# Designing a nanobody against a SmpA/OmlA domain lipoprotein

The target is a lipoprotein SmpA/OmlA domain-containing protein from Gammaproteobacteria, possibly a single domain of it: MRLEQRITDLENRVTALERLLEETNAKDRWKDPILWRRIKREMSSDDIQKLLGKPARIEQQIFTSWYYHPSSKLHSYVWFDEGKVLGWEVPD

The starting binder is a nanobody (VHH): QVQLVESGGGLVQPGGSLRLSCAASGFTLEDFYNYWVRQAPGKGPEWLSHMNSDGGTTKYTDSVKGRFTISRDNAKNTLYLQMNSLKPDDTAVYYCVAGNPYSPHDIYWGQGTQVTVSS

Here is the predicted structure of the unmutated complex.
């Protein structure tokens, strides 16, 4: 195997490991209270998904609410008006 | 005690007009998102119009756009729906709804007022 091919293989393996680490960490982002301090009104739902990860539940009533806690509706959620953040309740 | 009370409903001929009122007590309408919702017999609720807490953003569903106008008098803590060019399909119970943008579980409903559009 030529040196150039060995470098490319290592770079591909590093990239794959970085993606796996990102996926593993994404499911736990909402538990980090520091990340919730970065939320601002008018952020898009895409911005929130990049910041906190995918919610556990979505409820659409008057507002669209994204709940991150598996069972509680009292904390760890963000709500939107037409895809723009109105407010949020931080984790306990 | 929180309350929303609708009034101004009634019987009107096609092409006529009505103005609905929704008087709020126990909270300030301006701090909430305010909605008009109607429910015709045997149908699900239809969200017609709303006004945001930031002082005047208004939106309308296509079926009433251009015919209905939502407004609010903050001094009277009262929401209005001006309904023009009424059609038989507008026959329904009309509800006033208020939702707190800072606490999405705080949703208040009025008891409704009947509007009947018939010859």
């Amino acid at each position: 195997m030529r040196l150039e091919q060995r470098i490319t293989d290592l770079e591909n393996r590093v990239t794959a490991l970085e993606r796996l680490l990102e996926e593993t960490n994404a499911k736990d982002r909402w538990k980090d209270p520091i990340l919730w301090r970065r939320i601002k009104r008018e952020m898009s739902s895409d911005d929130i998904q990049k910041l906190l990860g995918k919610p556990a539940r979505i409820e659409q009533q008057i507002f669209t609410s994204w709940y991150y806690h598996p069972s509680s509706k009292l904390h760890s959620y963000v709500w939107f008006d037409e895809g723009k953040v109105l407010g949020w309740e931080v984790p306990d | 005690q929180v309350q929303l009370v609708e009034s101004g409903g009634g019987l009107v001929q096609p092409g006529g007009s009505l103005r609905l009122s929704c008087a709020a007590s126990g909270f300030t309408l301006e701090d909430f998102y305010n909605y008009w919702v109607r429910q015709a017999p045997g149908k699900g609720p239809e969200w017609l119009s709303h006004m945001n807490s930031d002082g005047g953003t208004t939106k309308y569903t296509d079926s009433v756009k251009g015919r209905f106008t939502i407004s609010r008098d903050n001094a009277k803590n009262t929401l209005y729906l001006q309904m023009n060019s009424l059609k038989p399909d507008d026959t329904a119970v009309y509800y006033c709804v208020a939702g707190n943008p800072y606490s999405p579980h705080d949703i208040y409903w009025g008891q409704g007022t009947q509007v009947t559009v018939s010859s």

The site on the target comprises strand residues F63, S65, Y67, Y77, W79, D81 and L86, and loop residues R41, Q61, I62, K73 and E82. Below, residues belong to the binder unless assigned to the target. Numbering runs sequentially along each chain, with no antibody scheme, and CDR1 to CDR3 are the nanobody's variable loops.

Every structure and outcome here is computed, and nothing has been measured. Each design is built from, and compared with, the best one so far, called the working design.

## Design 1

The starting nanobody has no reliable placement on the target, so its contacts are unknown. What does Y33E+Y35F+Y102F, in CDR1 and CDR3, do to it?

Result: The combination is predicted to be harmful and is dropped. Placement remains uncertain, so contacts cannot explain the decline.

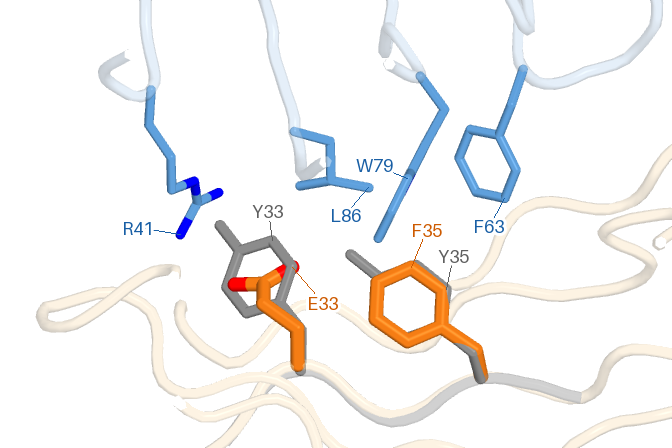
Y33E and Y35F near target R41, F63, W79 and L86, with the old binder laid onto the new pose, old side chains in gray, new ones in orange and target residues in blue. Each close-up shows one of several predicted models, with close polar atoms joined by dashes; some don't hold up in repeat predictions, and the text doesn't count them.

## Design 2

What follows from N52T, which exchanges small polar side chains at a CDR2 position whose contacts are unknown?

Result: The mutation is predicted to be harmless, but brings no gain. The binder still finds no dependable pose, and the start remains the working design.

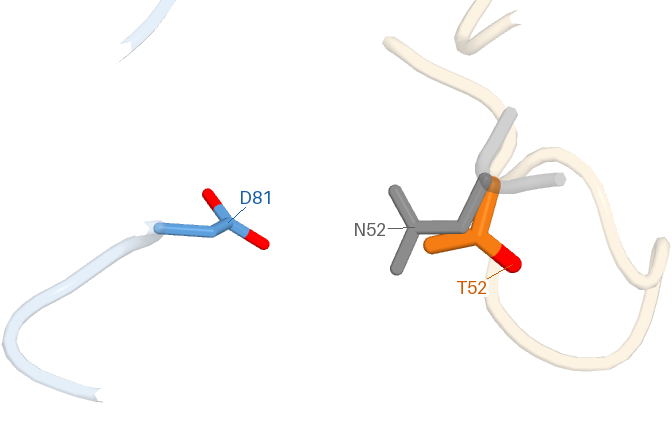
N52T near target D81.

## Design 3

H50, also in CDR2, has no assignable partner either. How does H50K fare?

Result: It is predicted to be very helpful and gives the new working design. The nanobody now takes a defined pose, with K50 forming salt bridges to target D81 and E82. Lysine is long and reliably positive, which probably suits this acidic patch better than a shorter, mostly neutral histidine.

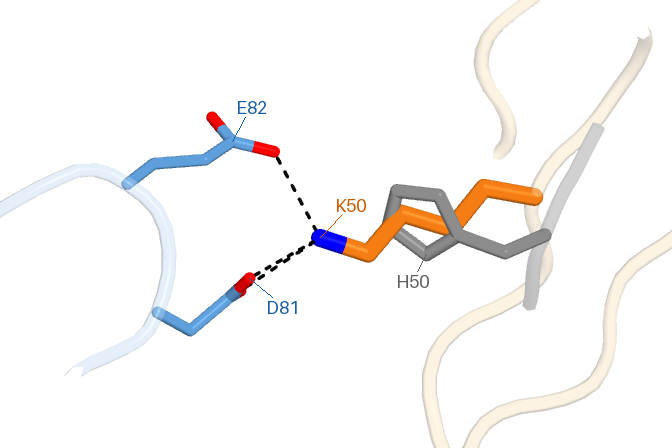
H50K with target D81 and E82.

## Design 4

Y35 rests against target I62, K59 in CDR2 lies along target E82 and forms a salt bridge with it, and S103 in CDR3 grazes target W79. What happens with Y35M+K59N+S103I?

Result: These mutations are predicted to be very harmful and are not kept. The defined pose disappears. Losing the K59 charge and the ring at 35 could both contribute, but their effects cannot be separated.

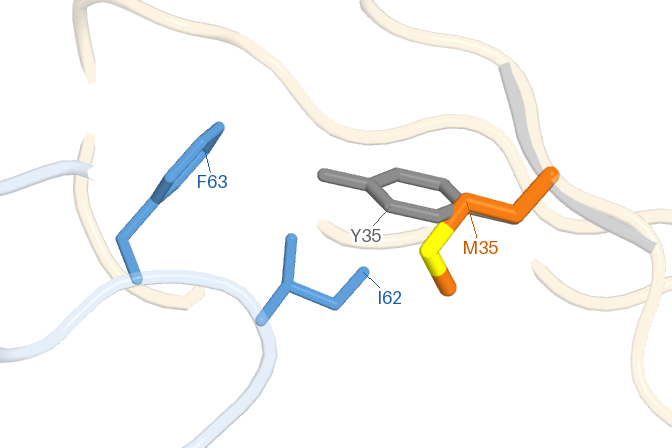
Y35M near target I62 and F63, with the variant laid onto the earlier design's pose.

## Design 5

In CDR3, G99 lightly touches target I62 and F63, while Y102 leans on target R41 and hydrogen bonds to it. What is the effect of G99K+Y102W?

Result: The pair is predicted to be very harmful, so the working design stands. No reliable pose remains. Lysine may not fit where glycine sat, or tryptophan may disturb the contact with target R41.

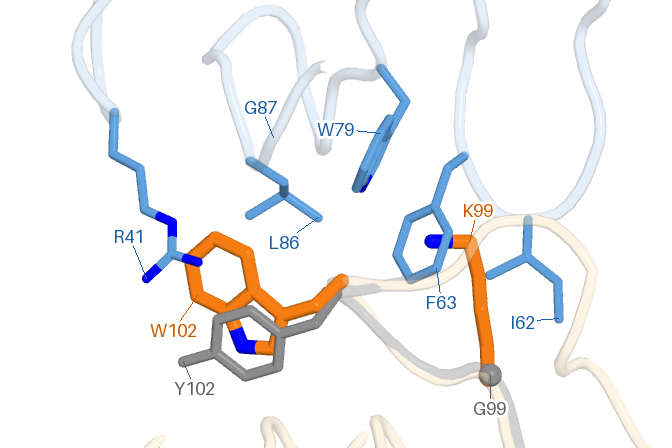
G99K and Y102W laid onto the earlier design's pose, near target R41, I62, F63 and W79.

## Design 6

The backbone of P101 in CDR3 hydrogen bonds to target W79, and its neighbor Y102 engages target R41. How does P101I+Y102G compare?

Result: This change is predicted to be harmful and is set aside. I101 keeps the backbone bond and adds packing against target L86, but G102 loses target R41 and only brushes target W79. The missing tyrosine, or a more flexible loop, plausibly outweighs the added contact.

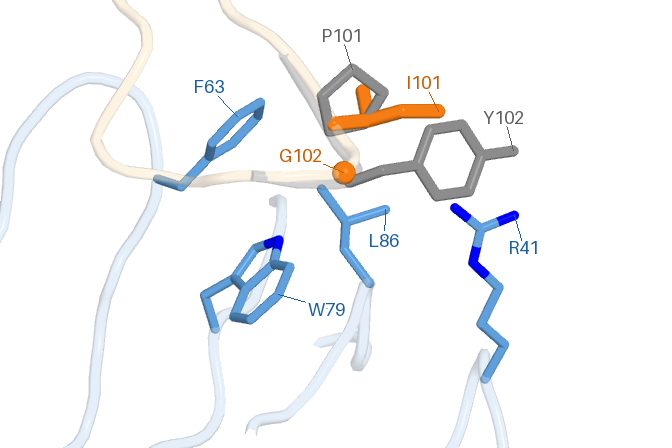
P101I and Y102G with target R41, F63, W79 and L86.

## Design 7

Y33 lies against target F63 and D81, Y35 meets target I62, and P101 makes its backbone bond to target W79. What comes of Y33W+Y35R+P101K?

Result: Together they are predicted to be very harmful, and none is retained. The binder can no longer be placed with confidence. Extra bulk and positive charges beside a largely hydrophobic surface are possible causes, though no single mutation can be blamed.

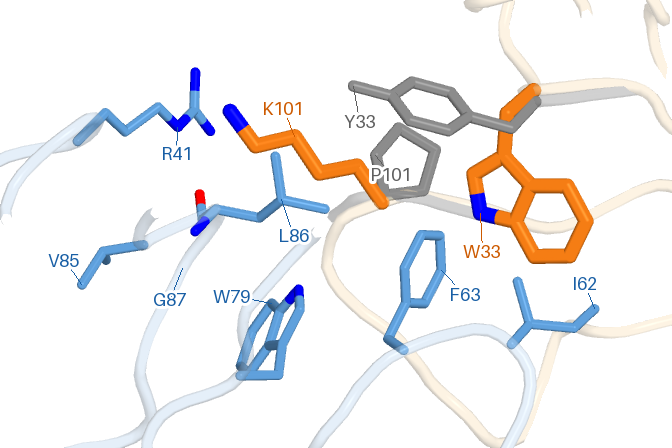
Y33W and P101K laid onto the earlier design's pose, near target I62, F63, W79 and L86.

## Design 8

With Y35 against target I62 and S103 just reaching target W79, what does Y35F+S103N do?

Result: The pair is predicted to be helpful, and both mutations join K50 in the working design. F35 still meets target I62 and N103 still skims target W79, so the contacts do not explain the gain. A ring without a hydroxyl may suit the nonpolar isoleucine, but N103 could also be responsible.

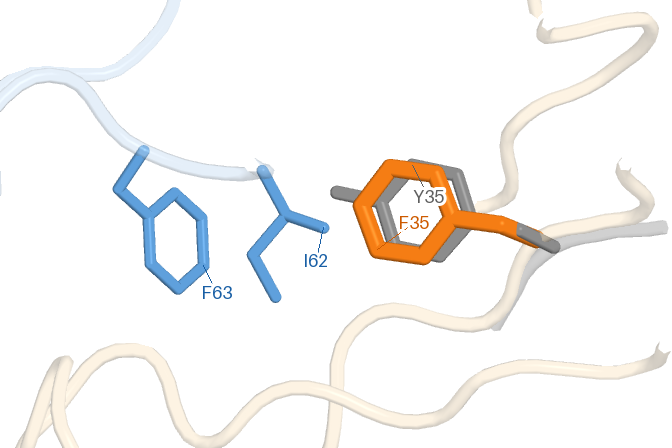
Y35F with target I62 and F63.

## Design 9

F32 in CDR1, and D54 and G55 in CDR2, make no lasting contact with the target. How does F32Y+D54F+G55D turn out?

Result: This set is predicted to be helpful and is carried forward whole. F54 now lies against target R41, while Y32 and D55 remain without steady partners. A hydrophobic side chain may suit this edge of the site better than aspartate, although the gain belongs to the three mutations jointly.

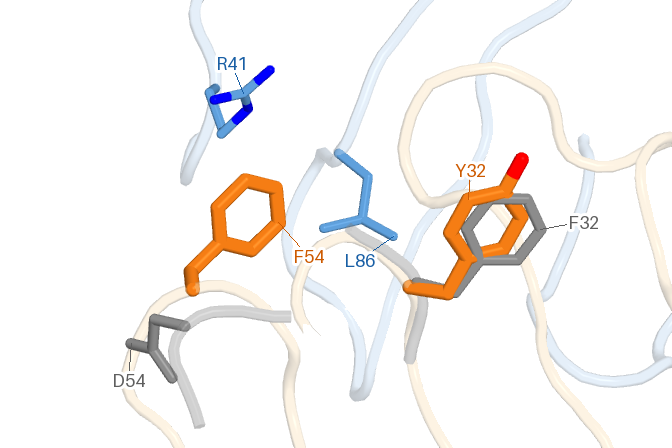
D54F and F32Y, shown with target R41 and L86.

## Design 10

E30 in CDR1 has no consistent partner, and I107 in CDR3 sits against target I62. What about E30S+I107V?

Result: The exchange is predicted to be harmless, and the working design stays as it is. S30 gains no contact and V107 still reaches target I62, suggesting that a slightly smaller branched side chain does the same job.

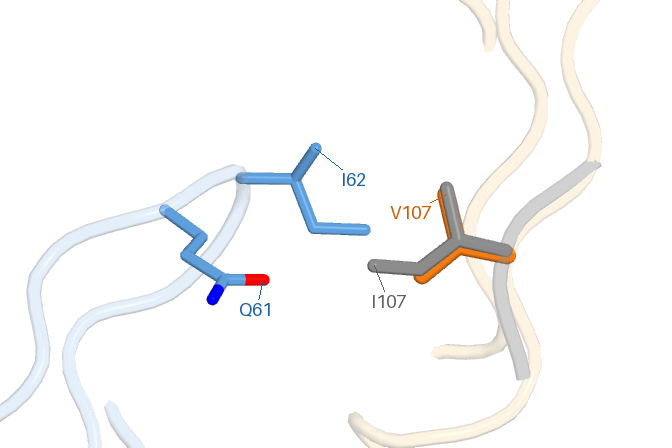
I107V with target Q61 and I62.

## Design 11

N34 in CDR1 makes no steady target contact, while I107 touches target I62. What does N34M+I107V change?

Result: Little changes, as the pair is predicted to be harmless, and it is not adopted. M34 finds no regular partner, and V107 preserves the packing against target I62.

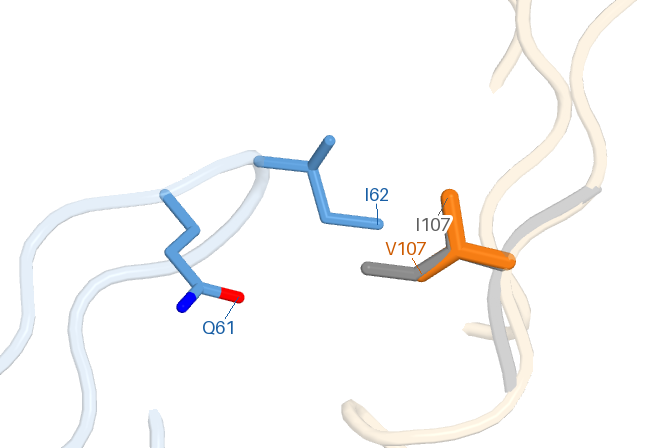
I107V beside target Q61 and I62.

## Design 12

F54 rests on target R41, while V97 and N103 in CDR3 graze target I62 and W79, respectively. How does F54L+V97I+N103D do?

Result: The trio is predicted to be harmless but does not replace the working design. L54 gives up target R41 for a light touch on target L86, and I97 and D103 keep the marginal contacts of their predecessors. The ring at 54 therefore seems dispensable, at least in this combination.

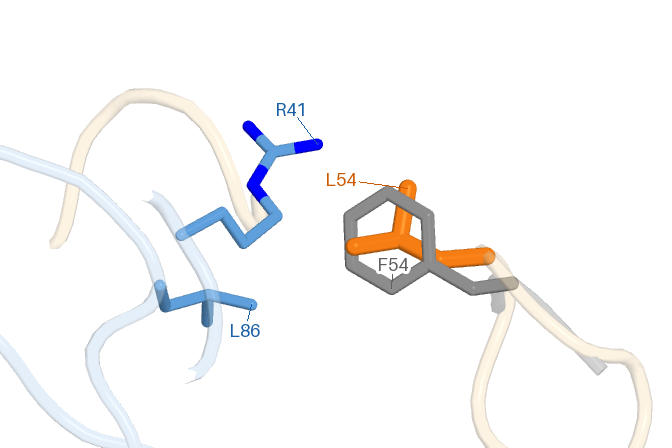
F54L with target R41 and L86.

## Design 13

Y33 packs against target F63 and D81 and hydrogen bonds to the latter, F35 meets target I62, and K50 pairs with target D81 and E82. What follows from Y33R+F35M+K50R?

Result: The combination is predicted to be very harmful and is discarded. Yet R33 forms salt bridges with target D81 and E82, packs against target I62, F63 and D81, and hydrogen bonds to the backbone of target I62. The unmutated S53 gains hydrogen bonds and packing with target D81. M35 keeps target I62, while R50 bridges only to target E82.

The added contacts do not explain the decline. Perhaps they fail to make up for losing the aromatic rings and the lysine's fit to the acidic patch.

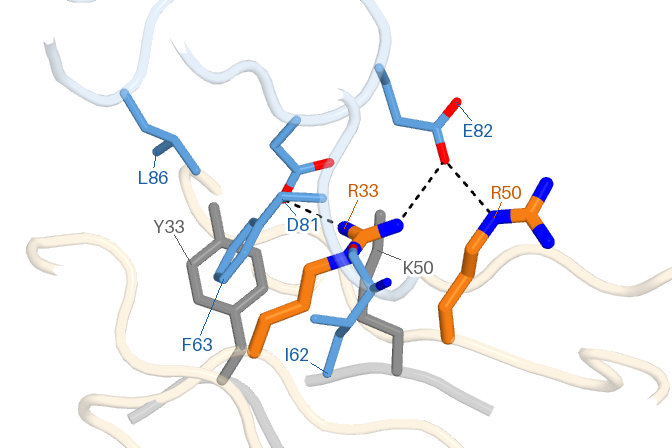
Y33R and K50R with target I62, F63, D81 and E82.

## Design 14

P101 contacts target W79 through a backbone hydrogen bond. What does P101G do alone?

Result: This single mutation is predicted to be very harmful, and proline stays. The variant has no trustworthy pose. Glycine probably gives CDR3 too much freedom, whereas proline restricts the backbone, as to a lesser degree does the isoleucine that kept the bond in design 6.

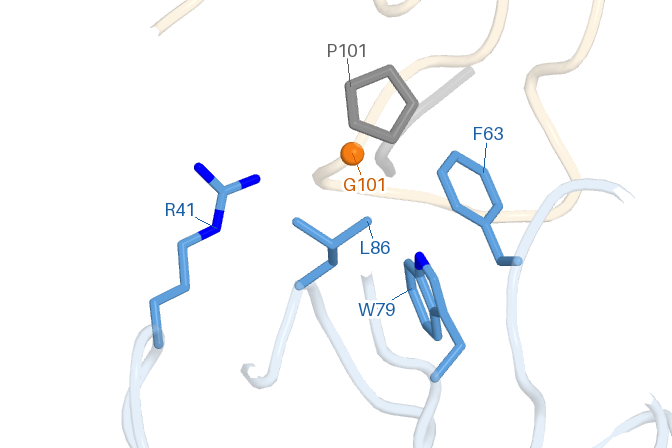
P101G with target R41, F63, W79 and L86.

## Design 15

T57 in CDR2 has no lasting partner, and I107 lies against target I62. How does T57S+I107V compare?

Result: Trimming these side chains is predicted to be harmless, leaving the working design unchanged. S57 makes no steady contact and V107 retains target I62, so the interface appears much the same.

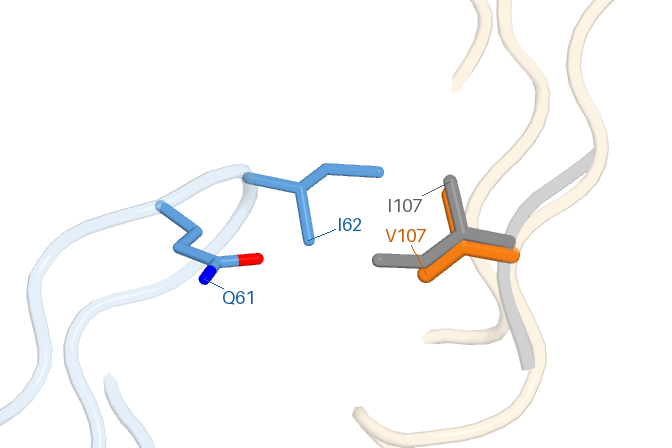
I107V near target Q61 and I62.

## Design 16

F35 touches target I62, K50 bridges to target D81 and E82, and S53 in CDR2 has no steady partner. What is the effect of F35Y+K50H+S53A?

Result: The set is predicted to be very harmful and is rejected. Y35 still meets target I62 and A53 gains no contact, but H50 loses the salt bridges and only brushes target E82. Given design 3, losing the lysine is the likeliest main cause.

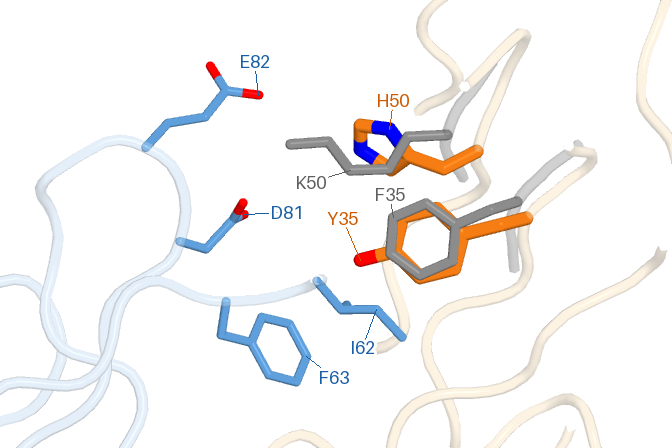
F35Y and K50H with target I62, F63, D81 and E82.

## Design 17

S53 lacks a regular contact, and I107 rests on target I62. What happens with S53A+I107V?

Result: The pair is predicted to be harmless, with no gain to carry forward. A53 has no steady partner, and V107 keeps target I62. This suggests that S53A contributes little to the decline in design 16.

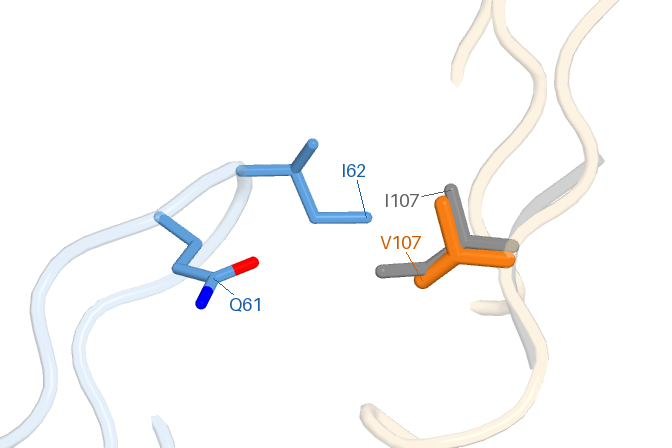
I107V alongside target Q61 and I62.

## The final design

The best overall is design 9, which differs from the start by F32Y+Y35F+H50K+D54F+G55D+S103N: QVQLVESGGGLVQPGGSLRLSCAASGFTLEDYYNFWVRQAPGKGPEWLSKMNSFDGTTKYTDSVKGRFTISRDNAKNTLYLQMNSLKPDDTAVYYCVAGNPYNPHDIYWGQGTQVTVSS

It is predicted to be far better than the starting nanobody, although confidence in its modelled interface is only moderate.

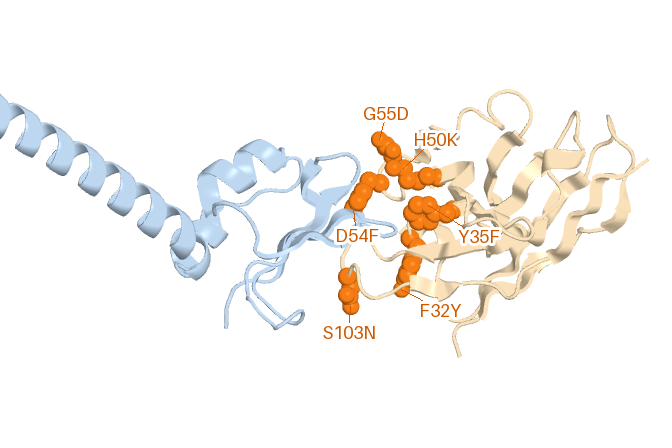
The whole final complex, with the target in pale blue, the binder in pale orange and side chains that differ from the start as orange spheres.

## What does this target want from a binder?

The predictions most clearly favor lysine at 50, facing target D81 and E82, with K59 also pairing with target E82. Next to these charges, they favor aromatic and nonpolar packing. Y33 covers target F63 and hydrogen bonds to target D81, while F35, framework W47 and either isoleucine or valine at 107 gather around target I62.

In CDR3, the favored arrangement keeps P101, with its backbone bond to target W79, and Y102 against target R41. P104 rests on target Y77 and W79, and H105 meets target Y77 and hydrogen bonds to target Y67, though neither position is tested by mutation. A hydrophobic residue at 54 appears suitable, and the substitutions tried at 30, 34, 53 and 57 make little difference in otherwise mild combinations.

The predictions disfavor histidine at 50 and glycine at 101. With less certainty, because the mutations come in groups, they also disfavor removing K59, removing the rings at 33, 35 or 102, and placing long charged side chains at 35, 99 or 101. They reward a well-placed lysine among nonpolar contacts and a restrained CDR3, and extra contacts alone do not ensure better predicted binding.